The target is a type I restriction modification DNA specificity domain-containing protein from Lachnospiraceae.

Target sequence: MGHLINERKESITLTNEDANVNYIGLENIEARTGRVVSFLPKQGDEIKSTCKCFYKGDILYGRLRPNLNKVYYNDRFNEGVCTTEILVLTPILDMVNPIYLSELLRTEIINKRIAALIKGAALPRVAMSDLKQLLLPIPSLQKQNDIAKEILKKRKELEEHIRLAQQIPIDIDTYITTTYR

Starting minibinder: RGLVIKVTRRRNRDEDLEAELRRLLKKYKSRMTKNQAETFEEFYRLFMESDDDDDGGEDEEFEFYLLQ

Predicted complex (target, then binder):
């Protein structure tokens, strides 16, 4: 048995009665970093098409133009919906640590292998069947947990560096404004 | 098709990693696509050729699984 994930196939069409919906489109998953960016809740009637449901612990894999490398592990939103251009993966926790798996799927090695599977398509899209064919290195769950702990430390450092970098333009504005005095 | 490839990372550094890789590729060749074999080889080389293991104490085992 080689099953590491299940696909979540739960879908919903939202109405104007659905407020402050956690909606994730491809534009909300930053390429290569696993970060959600430019996120704003939406009203249900802003979302005209059927969406896929996702929950905390799911991995959101952007299937359109996989070379963009958009893979997000959701530990932020208890629940939400996403575009059908995202494959929603539910890790089998007896087999894999979700953080380890999501980062493994985002590696350049795996991204390159996925790109090779769909080479030549005019609008390249990964099918779930393509993704399920990936051969992945799976160490013991304890080893995965140790790796995930280090990954989380590095990701916290990433977020702090981004916060500091975002402050620099503000500091420059302040500096220029105060220099006339 | 439940493909599982079991690999042991030996603490003994004298083993011929290339020969073991070739043996594993030959053993599983009929059960892997070209893409899977290339993936396996690339990860095998990364995991087995990392010689800066300060903890050099125990053999490590890991397995390769299909995502499904």
């Amino acid at each position: 048995m080689g099953h590491l994930i299940n696909e979540r196939k739960e879908s919903i069409t939202l109405t104007n009665e659905d407020a402050n919906v956690n909606y994730i489109g491809l534009e909300n998953i930053e390429a290569r970093t696993g970060r959600v960016v430019s996120f704003l809740p939406k009203q249900g009637d802003e979302i005209k098409s059927t969406c896929k449901c996702f929950y905390k612990g799911d991995i959101l894999y952007g299937r359109l133009r996989p070379n963009l490398n958009k893979v997000y592990y959701n530990d932020r939103f208890n629940e939400g919906v996403c575009t059908t251009e995202i494959l929603v993966l539910t890790p089998i926790l007896d087999m894999v640590n979700p953080i380890y798996l999501s980062e493994l799927l985002r590696t350049e090695i795996i991204n390159k292998r996925i790109a090779a599977l769909i080479k030549g398509a005019a609008l390249p899209r990964v099918a779930m069947s393509d993704l399920k064919q990936l051969l992945l290195p799976i160490p013991s769950l304890q080893k995965q947990n140790d790796i995930a702990k280090e990954i989380l430390k590095k990701r916290k450092e990433l977020e702090e560096h981004i916060r500091l970098a975002q402050q620099i333009p503000i500091d420059i504005d302040t500096y220029i404004t105060t220099t006339y005095r | 098709r439940g493909l599982v490839i079991k690999v042991t990372r030996r603490r003994n550094r004298d083993e011929d990693l290339e020969a073991e890789l070739r043996r594993l590729l030959k053993k599983y060749k009929s059960r892997m696509t070209k893409n899977q074999a290339e993936t396996f080889e690339e990860f095998y080389r990364l995991f087995m050729e990392s010689d800066d293991d300060d903890d050099g104490g125990e053999d490590e085992e890991f397995e390769f699984y299909l995502l499904q």

All structures and binding outcomes here are computed predictions, not measurements.

## F62M

Q: The binder's F62, in its second strand, rests against target P137 and P139. Does F62M make a better binder?

A: Yes, it is predicted to, and the change is kept. Methionine holds both contacts and adds target I138, perhaps because a flexible chain fits here better than a rigid ring.

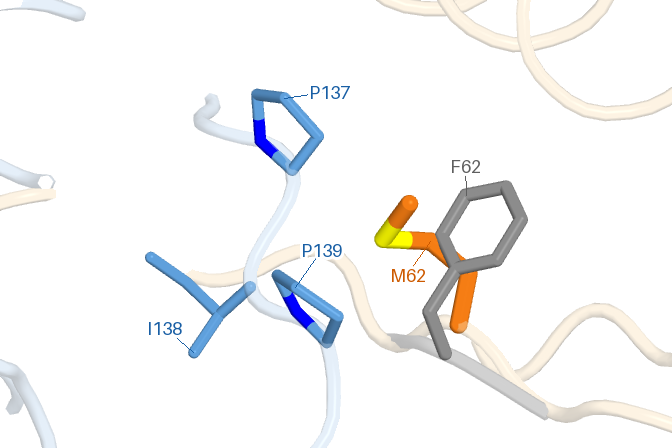
F62M beside target P137, I138 and P139, with the old side chain gray, the new one orange and target residues blue. These views use one predicted model apiece and draw its polar contacts as dashes; only those that persist from model to model count as bonds in the text.

## L67Q

Q: Binder L67, just past that strand, nestles among target L4, I5, L101, L131, K132, L134 and L136, with backbone hydrogen bonds to L4, I5 and L134. Does L67Q retain, exceed or fall short of the best design so far?

A: Its predicted binding falls short. Glutamine touches only K132 and loses those bonds. A polar amide probably suits this greasy pocket poorly.

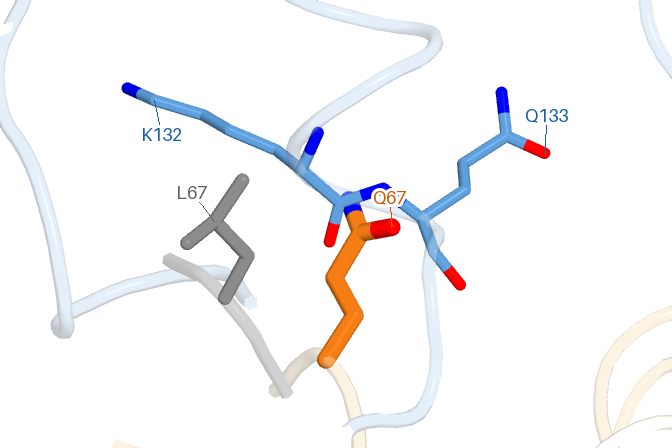
L67Q with target K132 and Q133.

## L67Y

Q: Would L67Y, putting a ring in place of that pocket-filling leucine, make binding worse or better?

A: Far worse, the prediction says. Tyrosine lies against target G2, H3 and K132 instead, apparently too bulky for the pocket.

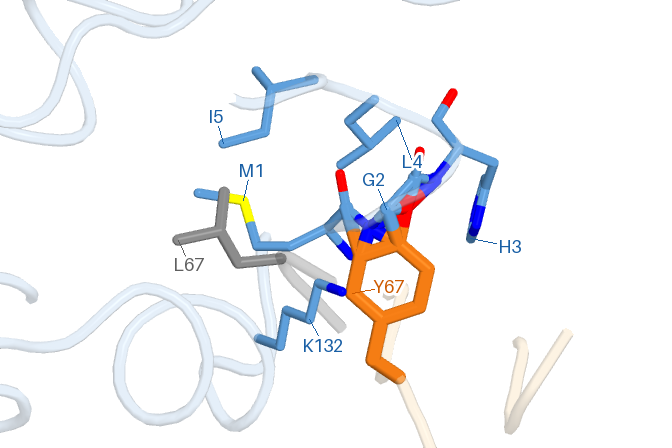
L67Y with target M1 through I5 and K132.

## D53V

Q: Binder D53 sits in a loop and only grazes target K143. After D53V, does the binder hold on more or less avidly?

A: Apparently neither; modelled binding is about the same. Valine makes no lasting contact, and the aspartate seems to contribute little.

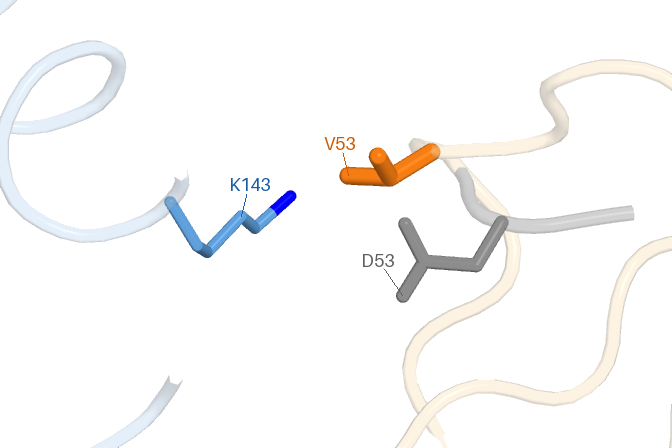
D53V with target K143.

## D53W

Q: What does D53W, at that same glancing contact with target K143, do to binding?

A: Nothing notable is predicted. Even tryptophan's large ring finds no steady hold on the target.

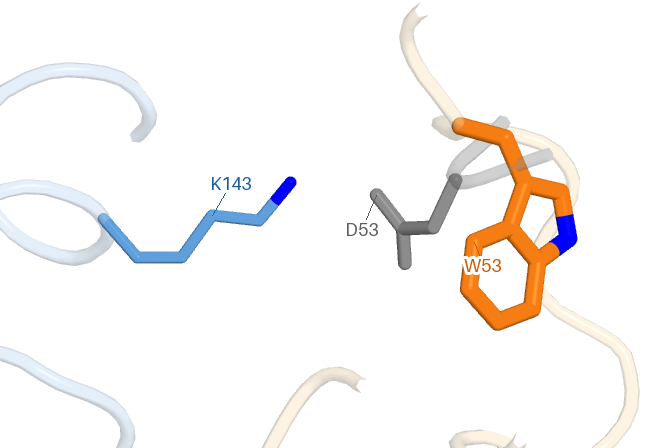
D53W with target K143.

## E38R

Q: Binder E38, on the second helix, forms a salt bridge with target R113. Is E38R worth making?

A: Probably not; binding is predicted to fall. The salt bridge gives way to two neighboring positive charges, which likely repel.

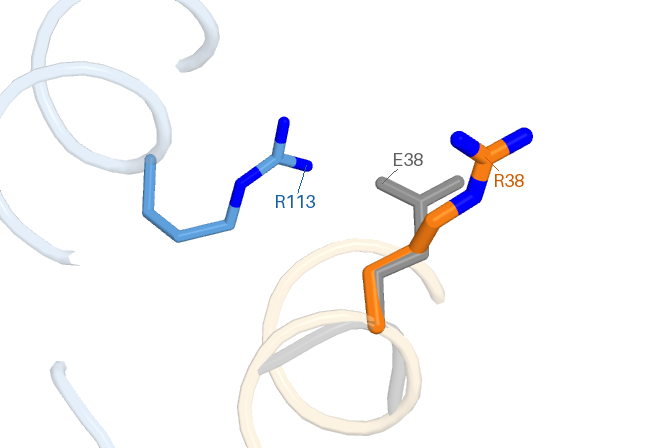
E38R with target R113.

## D53Y

Q: Does D53Y, replacing the loop aspartate that brushes target K143, beat the best design so far?

A: No, they are predicted to be on par. Tyrosine also makes no consistent contact.

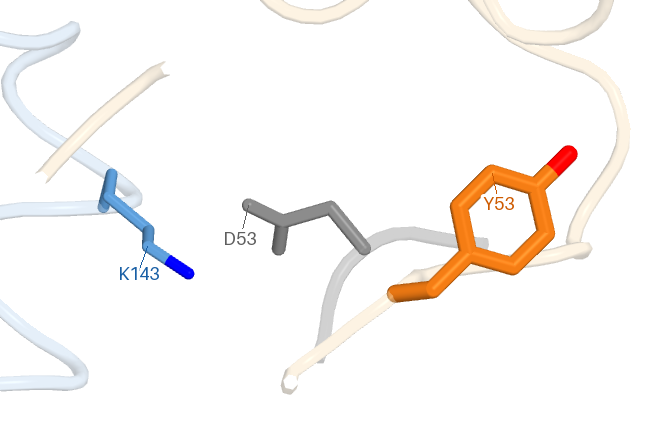
D53Y with target K143.

## D53L

Q: Does D53L, with leucine for the aspartate near target K143, retain, exceed or fall short of the current binding?

A: It retains it in the model. Leucine stays clear of the target, while binder D52 and E60 form salt bridges with K143 to no evident benefit. D53 stays.

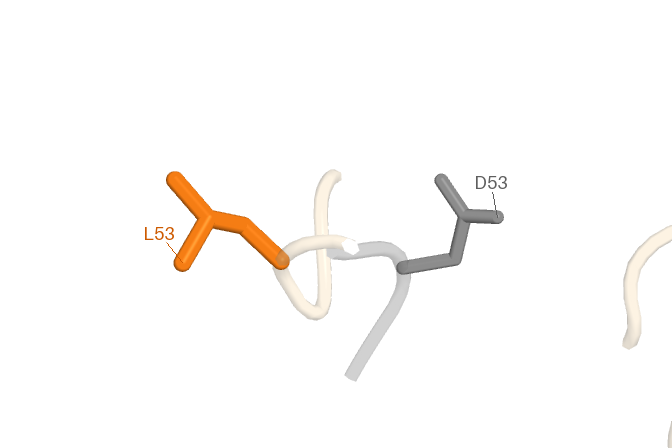
D53L, with no target residue close enough to draw.

## G2P

Q: The binder's G2, in its opening loop, has only a slight contact with target H3. Would G2P make binding worse or better?

A: Better, by prediction, so it joins F62M. Proline has no steady target contact, leaving the gain unexplained by the interface, though it may stiffen the binder's end.

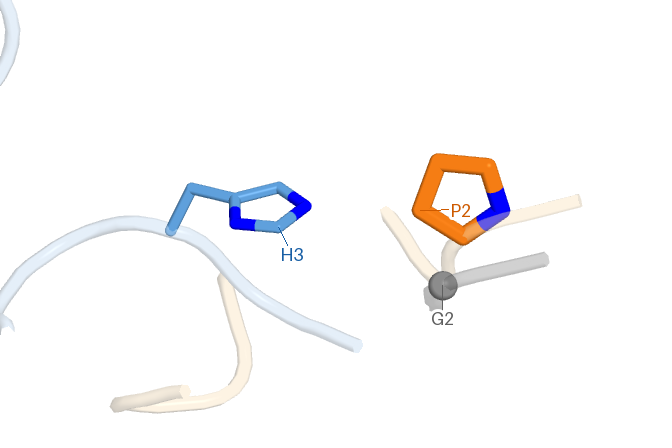
G2P with target H3.

## E38D

Q: E38D shortens the binder acid that pairs with target R113. Is binding then more or less avid?

A: Apparently neither; predicted binding holds level, and E38 stays. Aspartate keeps the salt bridge. Alongside E38R, this suggests that charge matters more than length here.

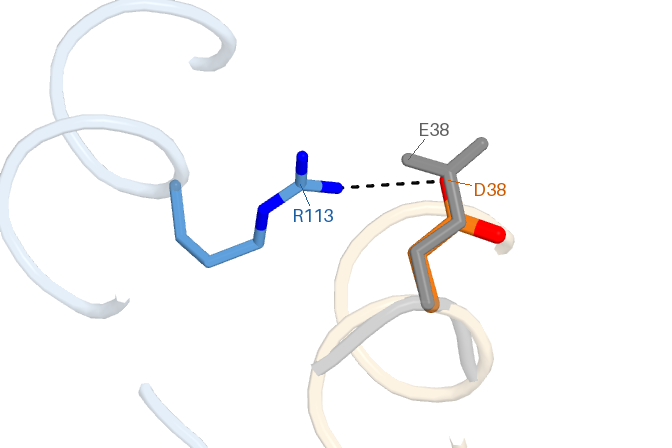
E38D with target R113.

## M62F

Q: Binder M62 lies along target P137, I138 and P139. What does going back with M62F do?

A: It weakens predicted binding. The ring now reaches only P139, supporting the idea that methionine follows this surface more closely.

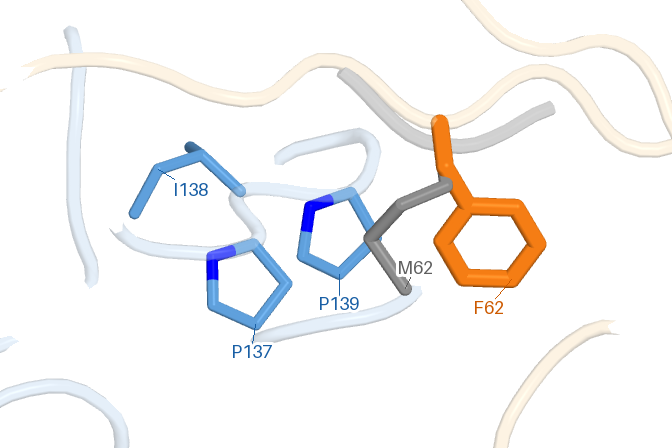
M62F with target P137, I138 and P139.

## T39D

Q: Binder T39, on the second helix, leans against target R113. Is T39D worth a try?

A: Probably not; a large drop in binding is predicted. The model cannot place the binder reliably, so there are no new contacts to interpret. Despite the nearby arginine, a charge may be costly in this snug spot.

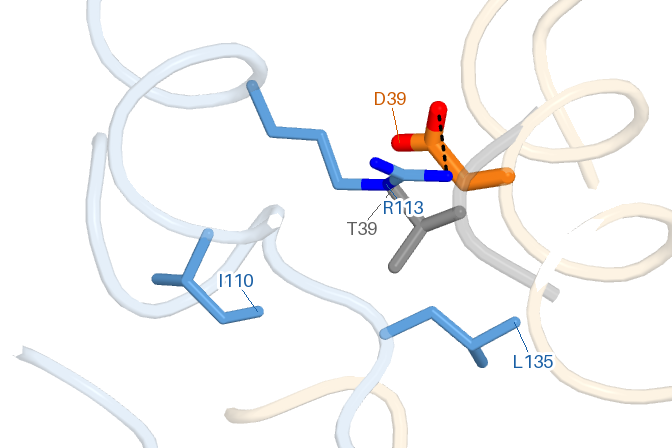
T39D with target I110, R113 and L135.

## L66F

Q: Binder L66, in the second strand, sits against target L135. Does L66F make a better binder?

A: No, a much poorer one is predicted. Phenylalanine touches L135 and P137, but binder F64 loses target L136, and binder L67 and Q68 lose contacts with target K132. The ring probably nudges its neighbors out of place.

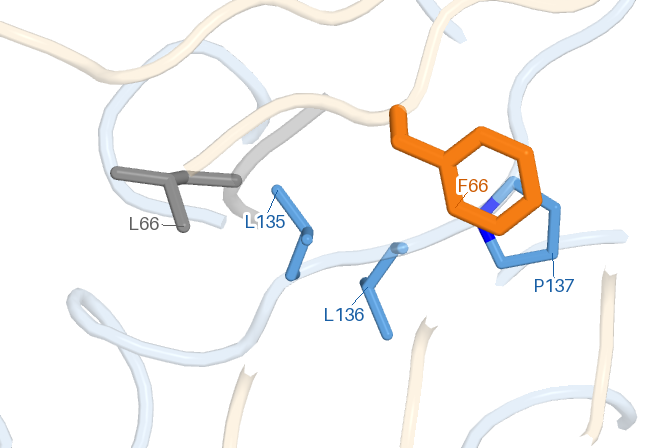
L66F with target L135, L136 and P137.

## F64P

Q: In the same strand, binder F64 covers target L135, L136 and P137. Does F64P retain, exceed or fall short of the best design so far?

A: Its computed binding falls far short. Proline merely skims P137 and I138, and binder M62 and Y65 lose contacts too. Losing the ring likely hurts, and proline may also distort the strand.

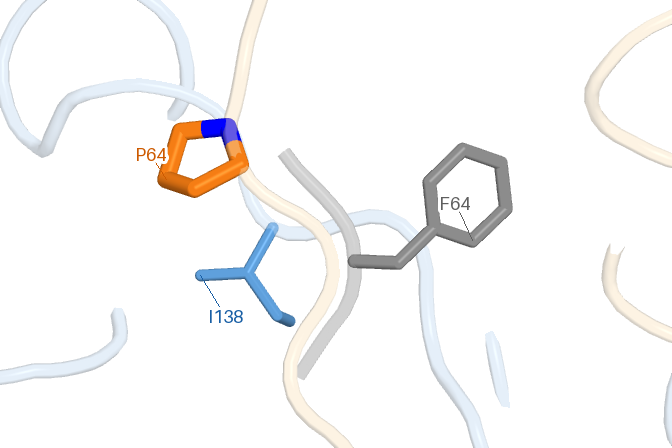
F64P with target I138.

## F64I

Q: Would F64I, swapping the ring over target L135 to P137 for a branched chain, make binding worse or better?

A: Much worse, according to the model. Isoleucine touches only P137, and binder L67 loses part of its grip. Since isoleucine is both hydrophobic and comfortable in strands, the ring's breadth seems to be what matters.

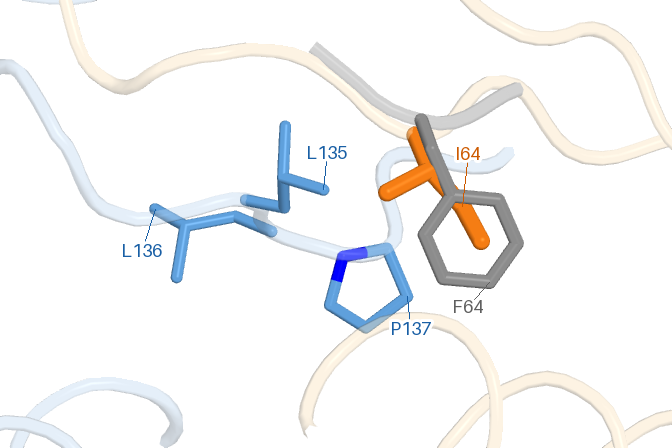
F64I with target L135, L136 and P137.

## L67V

Q: Binder L67 fills the pocket lined by target L4, I5, L101, L131 and L136. After L67V, is binding more or less avid?

A: Far less avid, in the prediction. Valine shifts to target M1, G2 and K132, bonding to the backbone of K132. It is probably too short; with glutamine and tyrosine also missing the pocket, both shape and hydrophobicity seem to count.

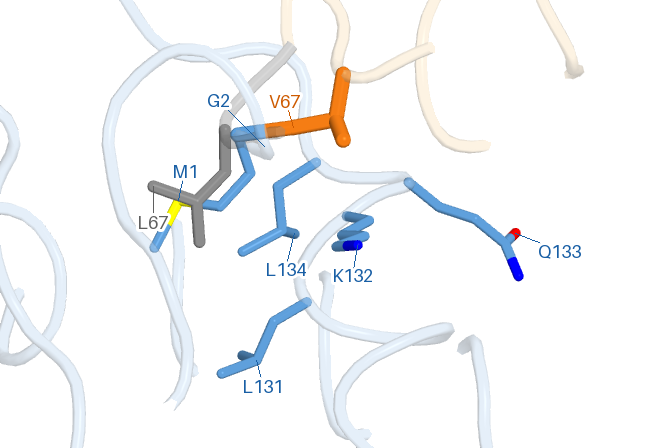
L67V with target M1, G2 and L131 through L134.

## F43Y

Q: Binder F43, on the second helix, presses into target L104, I109, I110 and P137. What does F43Y do to binding?

A: It is predicted to weaken it. Tyrosine keeps those contacts and adds a hydrogen bond to target T107, while binder F64 loses target L136. The new bond may not repay the cost of burying a hydroxyl.

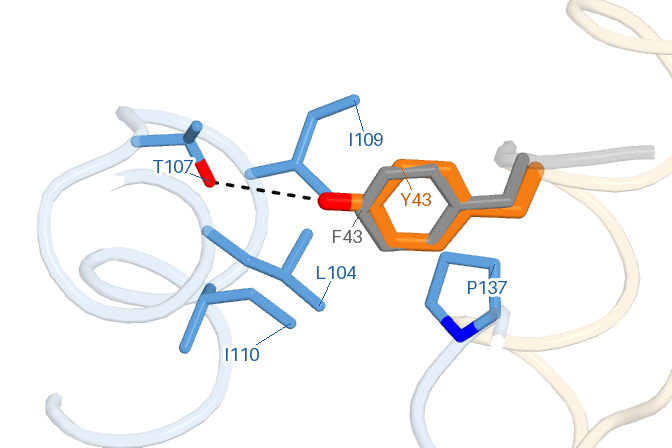
F43Y with target L104, T107, I109, I110 and P137.

## Y65R

Q: Binder Y65, in the second strand, touches target L4, M95 and I138 and hydrogen-bonds backbone to backbone with L136. Is Y65R worth it?

A: Probably, yes. A gain in binding is predicted, and the change is kept. Arginine gives up L4 but keeps the backbone bond and still lies against M95 and I138, presumably through its long carbon chain. These contacts do not explain the gain.

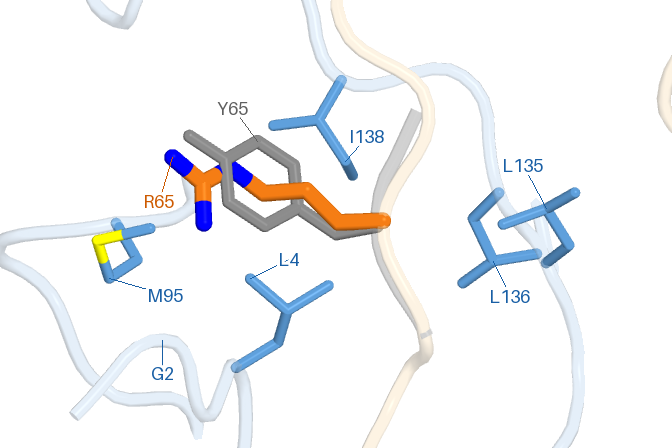
Y65R with target G2, L4, M95, L135, L136 and I138.

## The resulting design

The best design overall carries G2P+F62M+Y65R. It is predicted to bind far better than the starting minibinder, with a confidently modelled interface.

Final sequence: RPLVIKVTRRRNRDEDLEAELRRLLKKYKSRMTKNQAETFEEFYRLFMESDDDDDGGEDEEMEFRLLQ

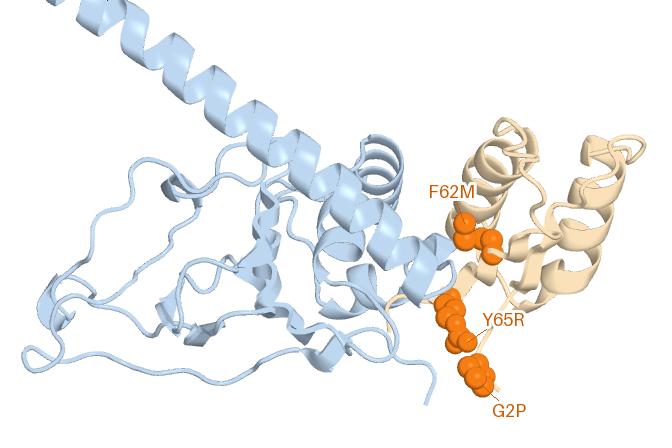
The final complex, with the target pale blue, the binder pale orange and the changed side chains as orange spheres.

## What this target wants

The predictions favor a binder strand paired with the target's, held by backbone bonds from binder positions 63 and 65 to target I138 and L136. Along it, they prefer flexible methionine at 62, a broad ring at 64, arginine over tyrosine at 65 and leucine at 66. Just beyond, leucine at 67 fills the target's hydrophobic pocket.

On the binder's helix, they favor phenylalanine at 43 against target L104, I109 and I110, threonine over aspartate at 39, and either acid at 38 facing target R113. Binder E42 also pairs with target K112 and R113, though it is never varied. Away from the interface, proline is preferred to glycine at binder position 2, and 53 tolerates every substitution tried.

The changes to avoid, by these predictions, are a positive charge at binder position 38, a negative one at 39, a hydroxyl at 43, extra bulk at 66, loss of the ring at 64, and a polar, larger or shorter side chain at 67.